# Reading a nanobody interface on a DUF2004 domain, swap by swap

The residue to notice first on this target is a phenylalanine exposed on a strand, next to a cysteine. Greasy side chains like that usually want to be covered, and much of the nanobody's second loop lies over this one. Around it are a helix with its own greasy face, a strand tyrosine, and a pair of acids.

The target is a DUF2004 domain-containing protein from Eubacteriales, and the binder is a 114-residue nanobody (VHH). Binder numbers simply count along the chain shown, so they won't match the usual antibody schemes.

Target sequence: MDAVGKMLDEAEKLAEKAKAAIKAALADEDSRYHSVVTFFMEFHRDDVGPDIAAELFPGTDPSKLSFGEMVDFLKLKRFGSLVDDEMEQQVFIMDMSFNPEITDELMVIYFDLNQEIFCITHES

Starting nanobody: QVQLVETGGGLVQPGGSLRLSCTASGFTFSDSVMTWYRQAPGKQRELVAVIDIKFDFENYTDSVRGRFTISRDNTKNMVYLQMNSLKPEDTAVYYCNVGRSDSWGQGTQVTVSS

Modelled complex:
């Protein structure tokens, strides 16, 4: 199995790796990703308003969720490579959302072919 | 529509330096993630460096870490790749891109040869 096929087959494992990395970045103010992951959590808990936040985090009081707890609500929306059909790409991109029917904001994770996280960013 | 123009490539001796530039238009530069890729003949296009403009962080592949520096100028909508201590294995066409855009420039050739 080539590296592209292996990456796609392991999407759930890589999603859990991404969530762990997001939690670690939230807990570490010196992480290069601290600001982007904090912004993403603040937006969805605090900036969208209480009615939307309650819908994004059902069964909770969002005002009492920690940012780390919010990560557990992220869902894999899309995982694929950034290449044309003739040349395999060196990066795979994972989109995660709290609820794509409610928010356009995505947590976006770039993976290299060694399954290592190259970038955690956000996209609307 | 997204337009990307790479410049600054050339022929250089091992150990030399080059600075690549990427001029970008058709998107909101200050909110973007900009990436440098490179492709040697017969090889896969590989990721080199990334910069998140909004949140001001960067990362590099291990093969270039410590030698290459990605940076930006928000007033000119430009991203740069400063390449120091160049090696023959850095020979490639270099491309910039934004996010996951399908729009690619022509790239700029870097050749490191004695």
């Amino acid at each position: 199995m080539d590296a592209v096929g292996k990456m796609l087959d392991e999407a759930e494992k890589l999603a859990e790796k991404a969530k762990a990395a997001i939690k670690a970045a939230l807990a570490d103010e010196d992480s290069r990703y601290h600001s982007v992951v904090t912004f993403f959590m603040e937006f969805h808990r605090d900036d969208v308003g209480p009615d939307i936040a309650a819908e994004l985090f059902p069964g909770t009081d969002p005002s009492k969720l920690s940012f780390g707890e919010m990560v557990d609500f992220l869902k894999l929306k899309r995982f694929g490579s950034l290449v044309d059909d003739e040349m395999e790409q060196q990066v795979f991109i994972m989109d995660m959302s709290f609820n794509p029917e409610i928010t356009d904001e995505l947590m976006v994770i770039y993976f290299d072919l060694n399954q290592e996280i190259f970038c955690i960013t956000h996209e609307s | 529509q997204v337009q990307l123009v790479e410049t600054g490539g050339g022929l250089v001796q091992p150990g030399g330096s080059l600075r690549l530039s990427c001029t970008a238009s058709g998107f909101t530069f200050s909110d973007s993630v900009m990436t440098w890729y490179r492709q040697a003949p017969g090889k896969q296009r590989e990721l080199v460096a990334v910069i998140d403009i909004k949140f001001d962080f960067e990362n590099y592949t291990d093969s270039v870490r410590g030698r290459f520096t990605i940076s930006r100028d928000n007033t000119k909508n430009m991203v740069y790749l400063q390449m120091n201590s160049l090696k023959p294995e850095d020979t490639a066409v270099y491309y910039c891109n934004v996010g996951r855009s399908d729009s690619w420039g022509q790239g700029t050739q870097v050749t490191v040869s004695s």

The phenylalanine is F118 and its neighbour is C119. In the starting design, the binder's V50 and N59 (CDR2) and L47 (framework) all touch F118. The binder's F55 reaches the target helix at S35, V36 and F39, while its F57 covers R32, Y33, V36 and C119. On the other side, the binder's R100 (CDR3) forms a salt bridge with the target's D95 and E123. Nothing here comes from a lab bench: the structures are predicted, and each outcome is a computed score of the predicted interface.

Each mutant below is built on the running best and compared with it.

## CDR1 and the strand tyrosine

The first mutant is T35W, in CDR1, and it is computed to be favorable, so it becomes the running best. T35 only grazes the target's Y110. W35 lies against both Y110 and F118, and the framework residues Y37 and Q44 now reach the target's M87. The likely reason is that a large aromatic ring covers two aromatic neighbours that a small threonine leaves mostly bare.

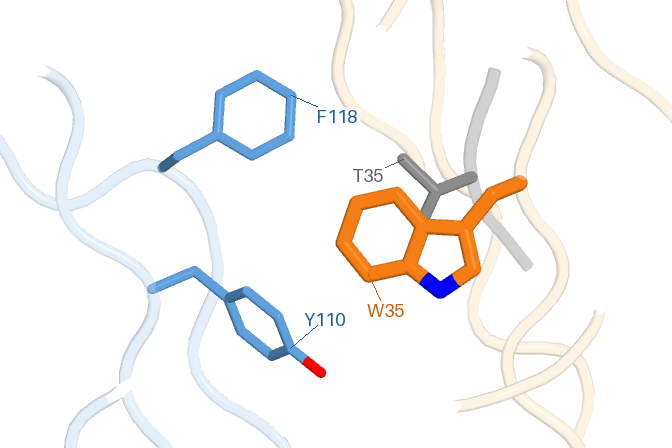
T35W on the binder beside the target's Y110 and F118, with the old side chain gray, the new one orange and the target's residues blue. Each close-up shows one of several predicted models, with close polar atoms joined by dashes; some don't hold up in repeat predictions, and the text doesn't count them.

## CDR2 over the helix and the phenylalanine strand

Next is F55A, at the CDR2 position that meets the helix. Computed binding goes down by a large margin, and F55 stays. The phenylalanine touches S35, V36 and F39 of the target; with alanine, the model finds no placement it trusts. Alanine is probably just too small to fill the space of an aromatic ring against V36 and F39.

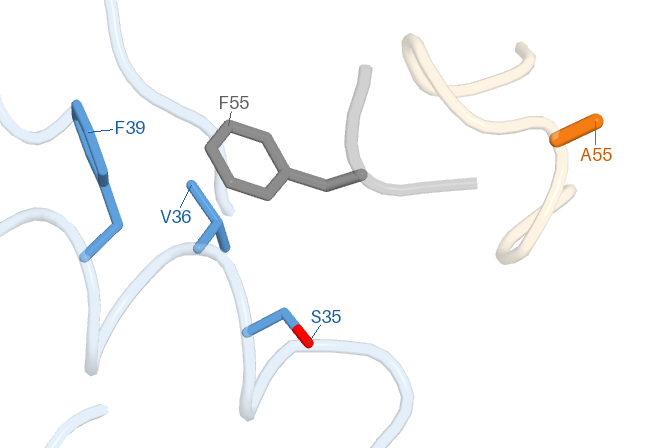
F55A laid onto the earlier design's pose, near the target's S35, V36 and F39.

The triple mutant S32A/W35T/K54R takes position 35 back to threonine and changes two other loop residues. It is a poorer predicted binder, so none of the three swaps is kept. T35 again only brushes Y110, and the contact with F118 is gone. R54 gains a contact with F39 that K54 barely makes, while residue 32 has no lasting contact either way. Losing the tryptophan's aromatic surface is a plausible cause, though the three swaps are not separated here.

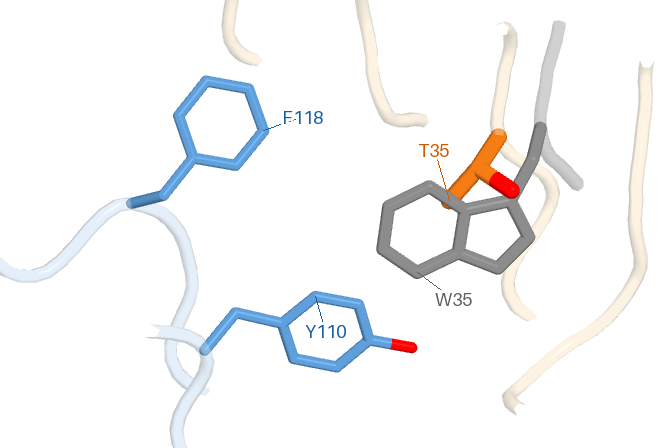
W35T beside the target's Y110 and F118.

F57Y adds a single hydroxyl to the CDR2 ring over R32, Y33 and C119. The predicted effect is close to neutral, and the running best keeps F57. The tyrosine holds all three contacts and adds a hydrogen bond to the backbone of I120. One new polar contact evidently doesn't shift the prediction much, perhaps because the ring was already well placed.

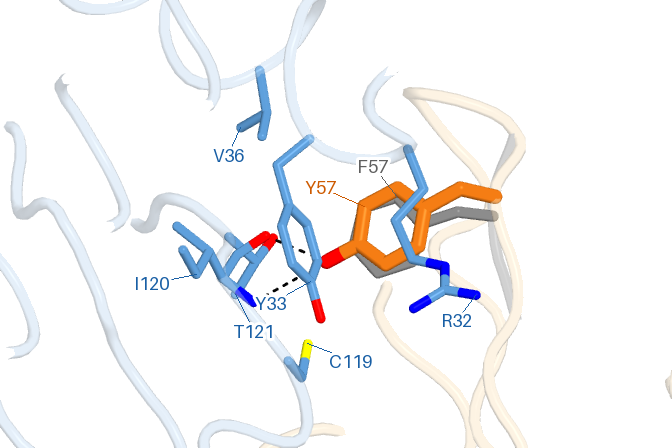
F57Y near the target's R32, Y33, V36, C119, I120 and T121.

F55E/F57G/N59Y rewrites three CDR2 contact residues at once. The prediction falls sharply, and the running best stands. Before the swaps, F55 covers the helix, F57 covers R32, Y33 and C119, and N59 touches F118 while hydrogen-bonding to its backbone. Afterwards none of the three has a reliable placement. Putting a charge where F55 met greasy residues is a likely problem, but the mutant can't divide the blame.

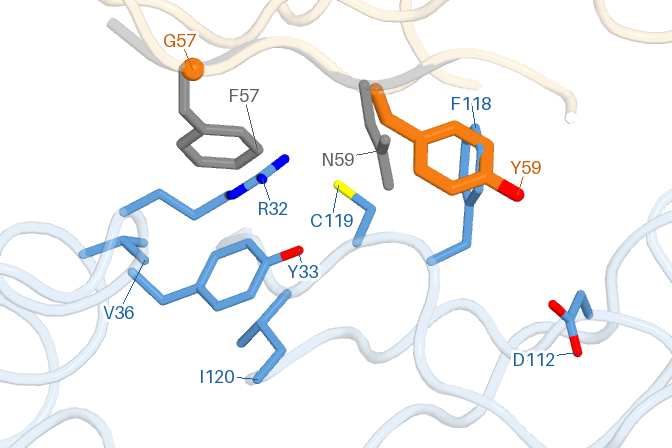
F57G and N59Y laid onto the earlier design's pose, near the target's R32, Y33, V36, D112, F118, C119 and I120.

F55K returns to the helix-facing position alone, this time with a long, positively charged chain. It is computed to be strongly unfavorable, so F55 remains. The modelled contacts with S35, V36 and F39 can no longer be placed with confidence. Lysine has length, which alanine lacks, but its charge probably sits poorly against V36 and F39.

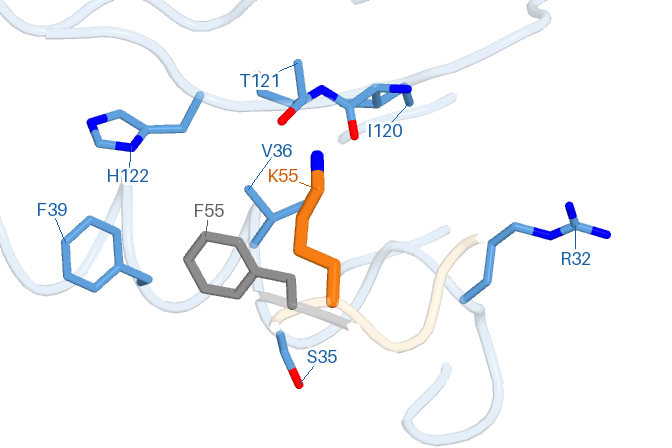
F55K laid onto the earlier design's pose, near the target's R32, S35, V36, F39, I120, T121 and H122.

W35T/K54R/F57N combines a CDR1 swap with two in CDR2. Here too computed binding goes down a long way, and nothing is carried forward. T35 has no lasting contact where W35 covered Y110 and F118. N57 gives up the contacts with Y33 and C119 and keeps only a hydrogen bond to the backbone of R32, while R54 touches F39. The simplest inference is that too much aromatic surface goes at once, and one polar contact doesn't make up for it.

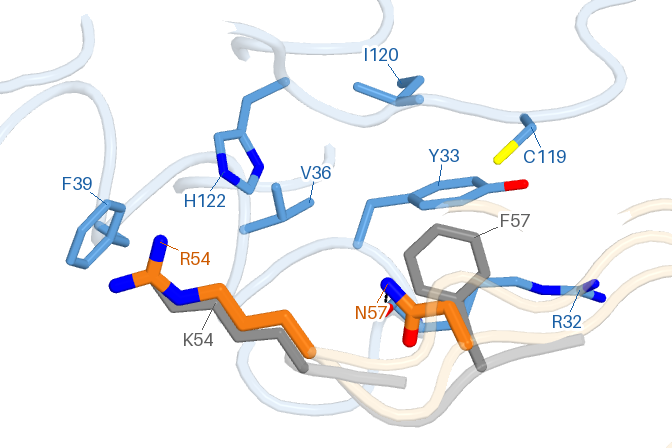
F57N and K54R near the target's R32, Y33, V36, F39, C119, I120 and H122.

## CDR3 and the acidic pair

D52R/R100F changes one CDR2 residue and the CDR3 arginine. It is a far poorer predicted binder, and the running best is unchanged. D52 hydrogen-bonds to T121. R100 sits near the like-charged R78, touches I93 and bridges D95 and E123. Neither replacement is placed with confidence. Phenylalanine has no charge to offer the two acids, which may explain part of the drop, but D52R is there too.

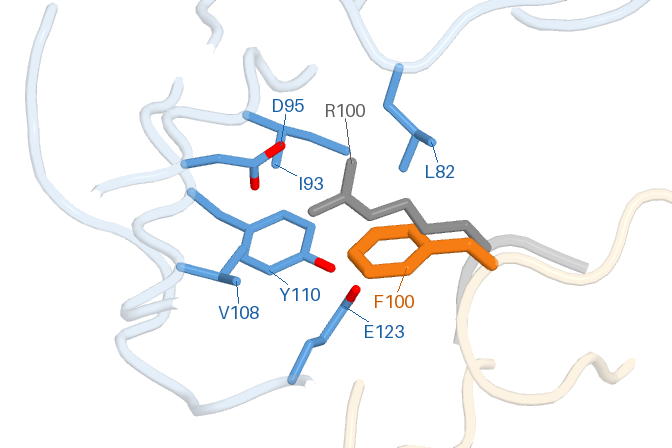
R100F laid onto the earlier design's pose, near the target's L82, I93, D95, V108, Y110 and E123.

F57Q/G99N pairs a CDR2 swap with one in CDR3. This mutant is computed to be favorable, and both swaps join the running best. Q57 keeps its contact with Y33 and hydrogen-bonds to the backbone of I120, but loses the contacts with R32 and C119. Residue 99 has no steady target contact before or after. The contacts don't really explain the gain: F57Y makes the same hydrogen bond with little effect, and G99N may be contributing.

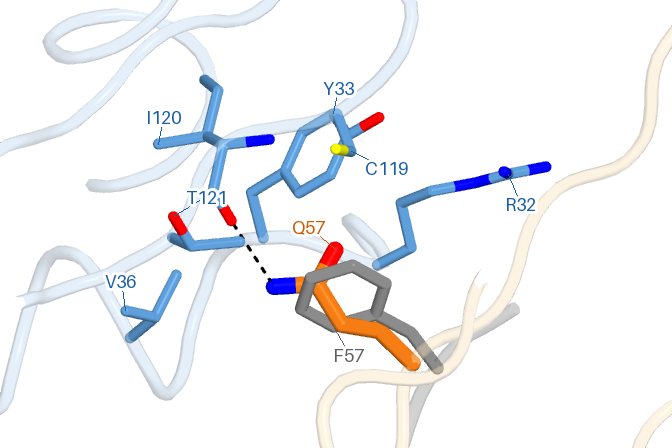
F57Q near the target's R32, Y33, V36, C119, I120 and T121.

V33Y/D52W/R100W brings in three large aromatics. The predicted effect is strongly negative, and the running best holds. V33 had been touching T121, D52 had been grazing it, and R100 had been bridging D95 and E123. The model can't place any of the new rings reliably. Bulk in three places and a lost positive charge are both reasonable suspects, and nothing here separates them.

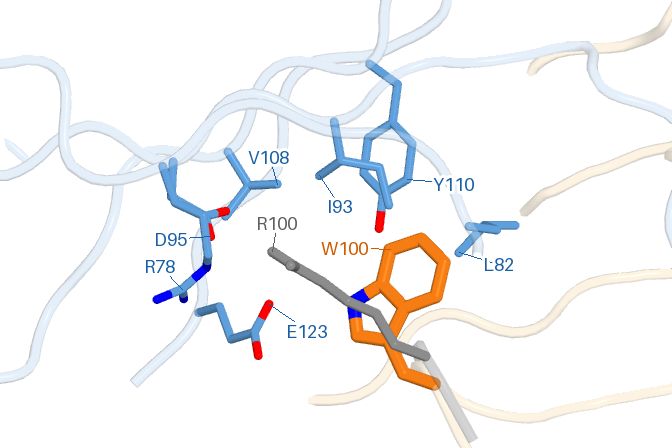
R100W laid onto the earlier design's pose, near the target's R78, L82, I93, D95, V108, Y110 and E123.

N59Y/R100K puts a tyrosine over F118 and trades arginine for the other long, positive side chain. Computed binding drops sharply, so N59 and R100 both stay. The hydrogen bond from N59 to the backbone of F118 and the R100 salt bridge both lose their confident placement. Lysine keeps the positive charge, so if R100K matters here, charge alone isn't enough. N59Y could equally be the cause.

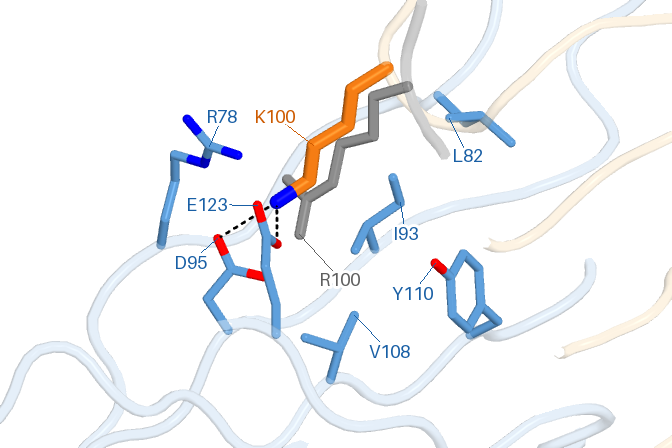
R100K near the target's R78, L82, I93, D95, V108, Y110 and E123.

## CDR2 and CDR1 around F118 and T121

K54R/N59Q makes two changes that look mild on paper. The mutant is nevertheless far worse by prediction, and it is set aside. R54 gains a contact and a hydrogen bond with H122. Q59 still touches F118 but loses the hydrogen bond to its backbone. Glutamine has the same amide as asparagine on a longer chain, so the extra length probably spoils the fit, though K54R isn't ruled out.

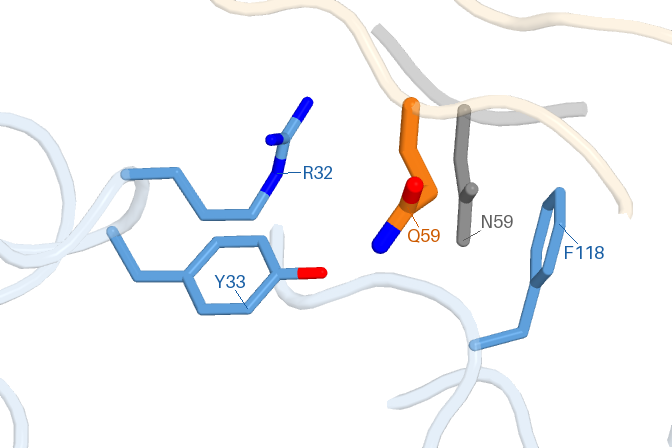
N59Q near the target's R32, Y33 and F118.

V33L/D102S enlarges a greasy CDR1 side chain and changes a CDR3 residue that has no steady target contact. The prediction hardly moves, and neither swap is adopted. L33 reaches Y110 and C119 as well as T121, D52 gains a hydrogen bond to T121, and N59 gains one to R32. Against that, the framework residues Q44 and E46 lose contacts with E86 and E88. Those gains and losses may roughly cancel.

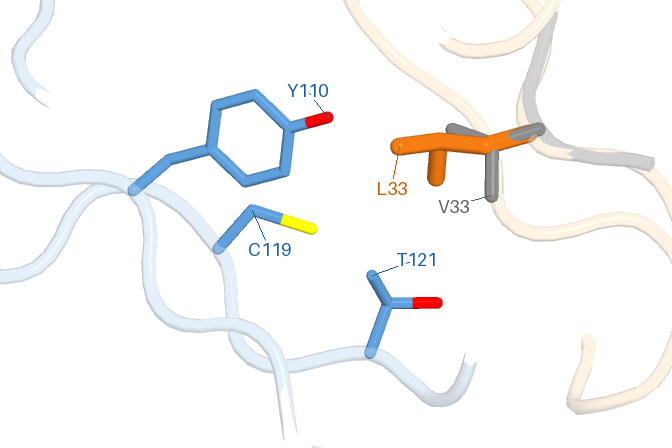
V33L near the target's Y110, C119 and T121.

V33L/D56G/D102S repeats that pair and adds a glycine in CDR2. It is a better predicted binder, and all three swaps enter the running best. L33 touches Y110 and T121, V50 picks up C119, D52 hydrogen-bonds to T121, and Q57 reaches R32. Since the same mutant without D56G is about level, the glycine seems to make the difference in this setting. Residue 56 has no steady target contact, however, so the contacts don't show how; removing a negative charge is one possibility.

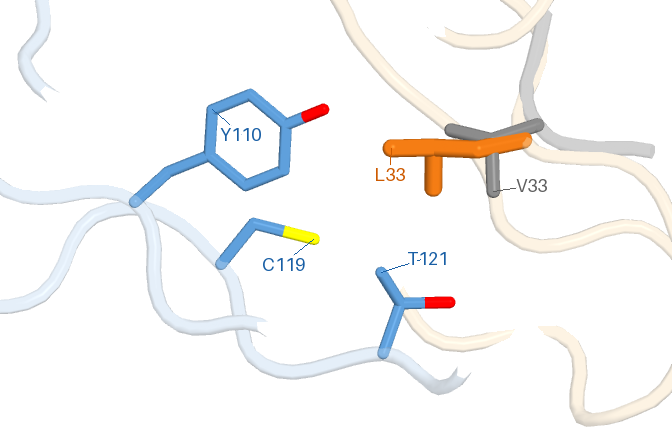
V33L, as part of the triple mutant, near the target's Y110, C119 and T121.

W35T/D52N/N99V touches all three loops. It is computed to be strongly unfavorable, and the running best stays put. T35 once more only grazes Y110. N52 keeps the hydrogen bond to T121 and adds one to the backbone of H122, and V99 touches I93. The whole pose shifts, so individual contacts are hard to read, but losing the large ring at 35 is again a fair suspect.

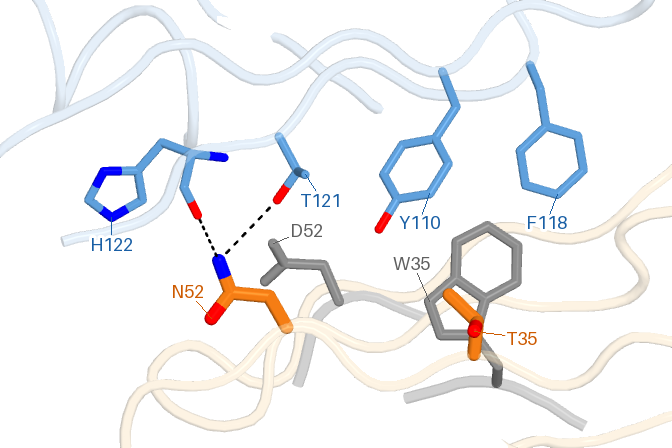
D52N and W35T near the target's Y110, F118, T121 and H122.

## The CDR2 tip, CDR3 and N59

F55V/R100S shrinks both the helix-facing ring and the CDR3 arginine. The predicted effect is negative, and large, so both originals remain. F55 had been covering S35, V36 and F39, while R100 touched L82 and I93 and bridged D95 and E123. Neither new residue finds a trusted position. Valine is greasy but much smaller than phenylalanine, and serine has no charge for the acids; either could account for the loss.

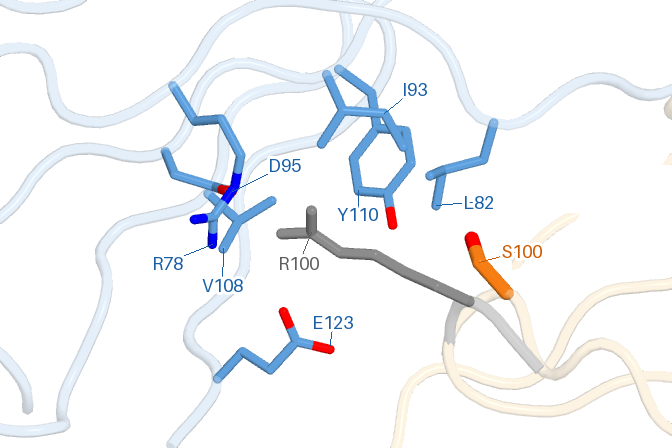
R100S laid onto the earlier design's pose, near the target's R78, L82, I93, D95, V108, Y110 and E123.

K54R/F55Q/R100H alters two neighbours at the CDR2 tip along with the same arginine. Computed binding goes down heavily, and nothing is kept. None of the three replacements is placed with confidence, so both the helix contacts and the salt bridge are in doubt. Glutamine is polar where V36 and F39 present greasy surface, which probably hurts, though the mutant doesn't isolate it.

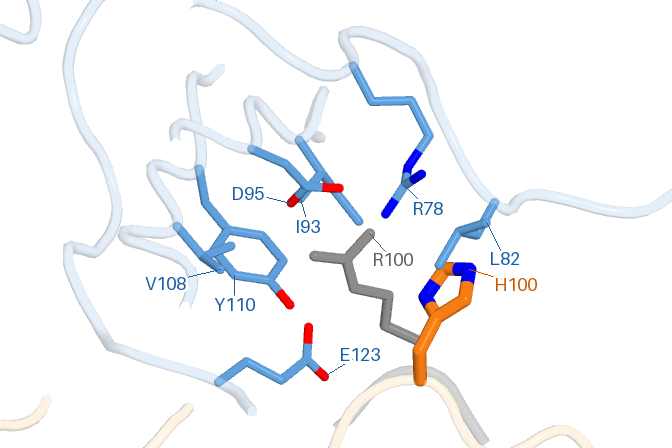
R100H laid onto the earlier design's pose, near the target's R78, L82, I93, D95, V108, Y110 and E123.

N59Y now appears alone. It is a far poorer predicted binder, and N59 stays. The tyrosine still lies against F118, but the hydrogen bond to that residue's backbone is gone. Nearby, L33 loses T121, and Q44 trades some of its contacts on the target's 86–88 loop. Tyrosine is much bulkier than asparagine, so it likely can't fit here and keep the polar contact.

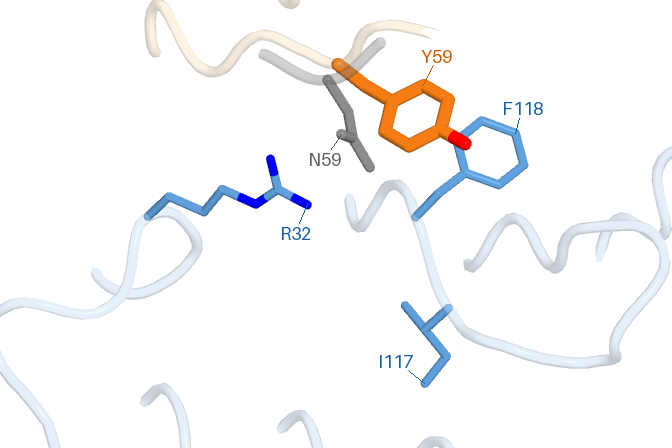
N59Y near the target's R32, I117 and F118.

D52Y/K54R/N59D changes three CDR2 residues. The prediction is again far lower, and the running best is untouched. D52's hydrogen bond to T121 and N59's to the F118 backbone both lose their confident placement. Aspartate is close to asparagine in size but carries a negative charge, which may not suit the spot; D52Y could be just as responsible.

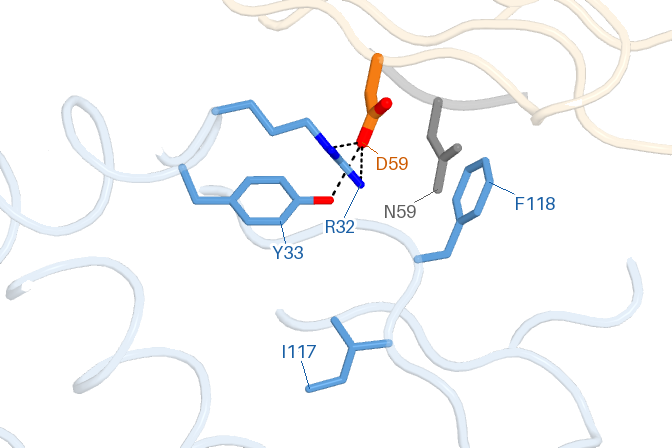
N59D near the target's R32, Y33, I117 and F118.

## The final design and what the site wants

The overall best is the start plus V33L/T35W/D56G/F57Q/G99N/D102S, and it is computed to be far better than the starting nanobody.

Final nanobody: QVQLVETGGGLVQPGGSLRLSCTASGFTFSDSLMWWYRQAPGKQRELVAVIDIKFGQENYTDSVRGRFTISRDNTKNMVYLQMNSLKPEDTAVYYCNVNRSSSWGQGTQVTVSS

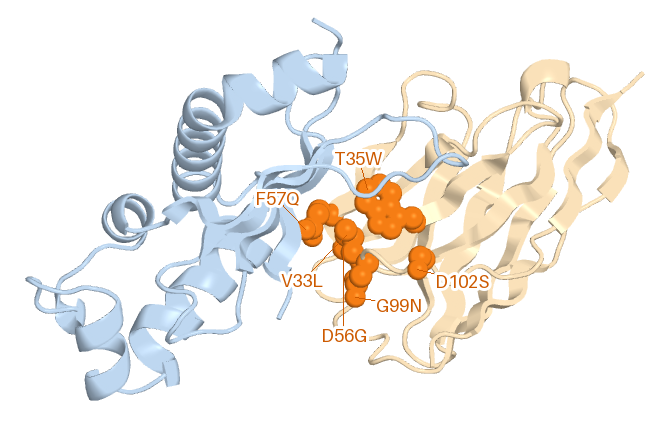
The whole final complex, with the target pale blue, the binder pale orange, and the side chains that differ from the start shown as orange spheres.

For this target, the predictions favor an aromatic residue at binder position 55, against S35, V36 and F39. Alanine and lysine each fail there alone, and glutamate, valine and glutamine appear only in mutants that fall sharply. No other aromatic is tried, so phenylalanine is the safe choice, not a proven optimum.

Position 35 favors a large aromatic over Y110 and F118. Tryptophan helps on its own, and every mutant that returns to threonine does worse, always with other swaps present.

Position 59 favors asparagine, which touches F118 and hydrogen-bonds to its backbone. Tyrosine fails alone; glutamine and aspartate fail in company.

At position 100, arginine suits the acids D95 and E123. Phenylalanine, tryptophan, lysine, serine and histidine all sit in mutants that drop far, but none is tested alone, so keeping arginine is prudent rather than demonstrated. The same caution covers D52, which can hydrogen-bond to T121.

Position 57 is more forgiving. Phenylalanine and tyrosine score alike, and glutamine arrives in a winning pair, while glycine and asparagine appear only in failing combinations. At 33, a mid-sized greasy residue works, valine or leucine; tyrosine is seen only in a failing triple. Glycine at 56 looks helpful for reasons the contacts don't reveal. K54R never appears in an improved mutant, but it is never tried alone either.

In short, the predictions favor covering the target's greasy and aromatic surface with rings at 35 and 55, keeping the compact amide at 59 and the positive charge at 100, and avoiding small, polar or charged replacements at 55 and extra bulk at 59.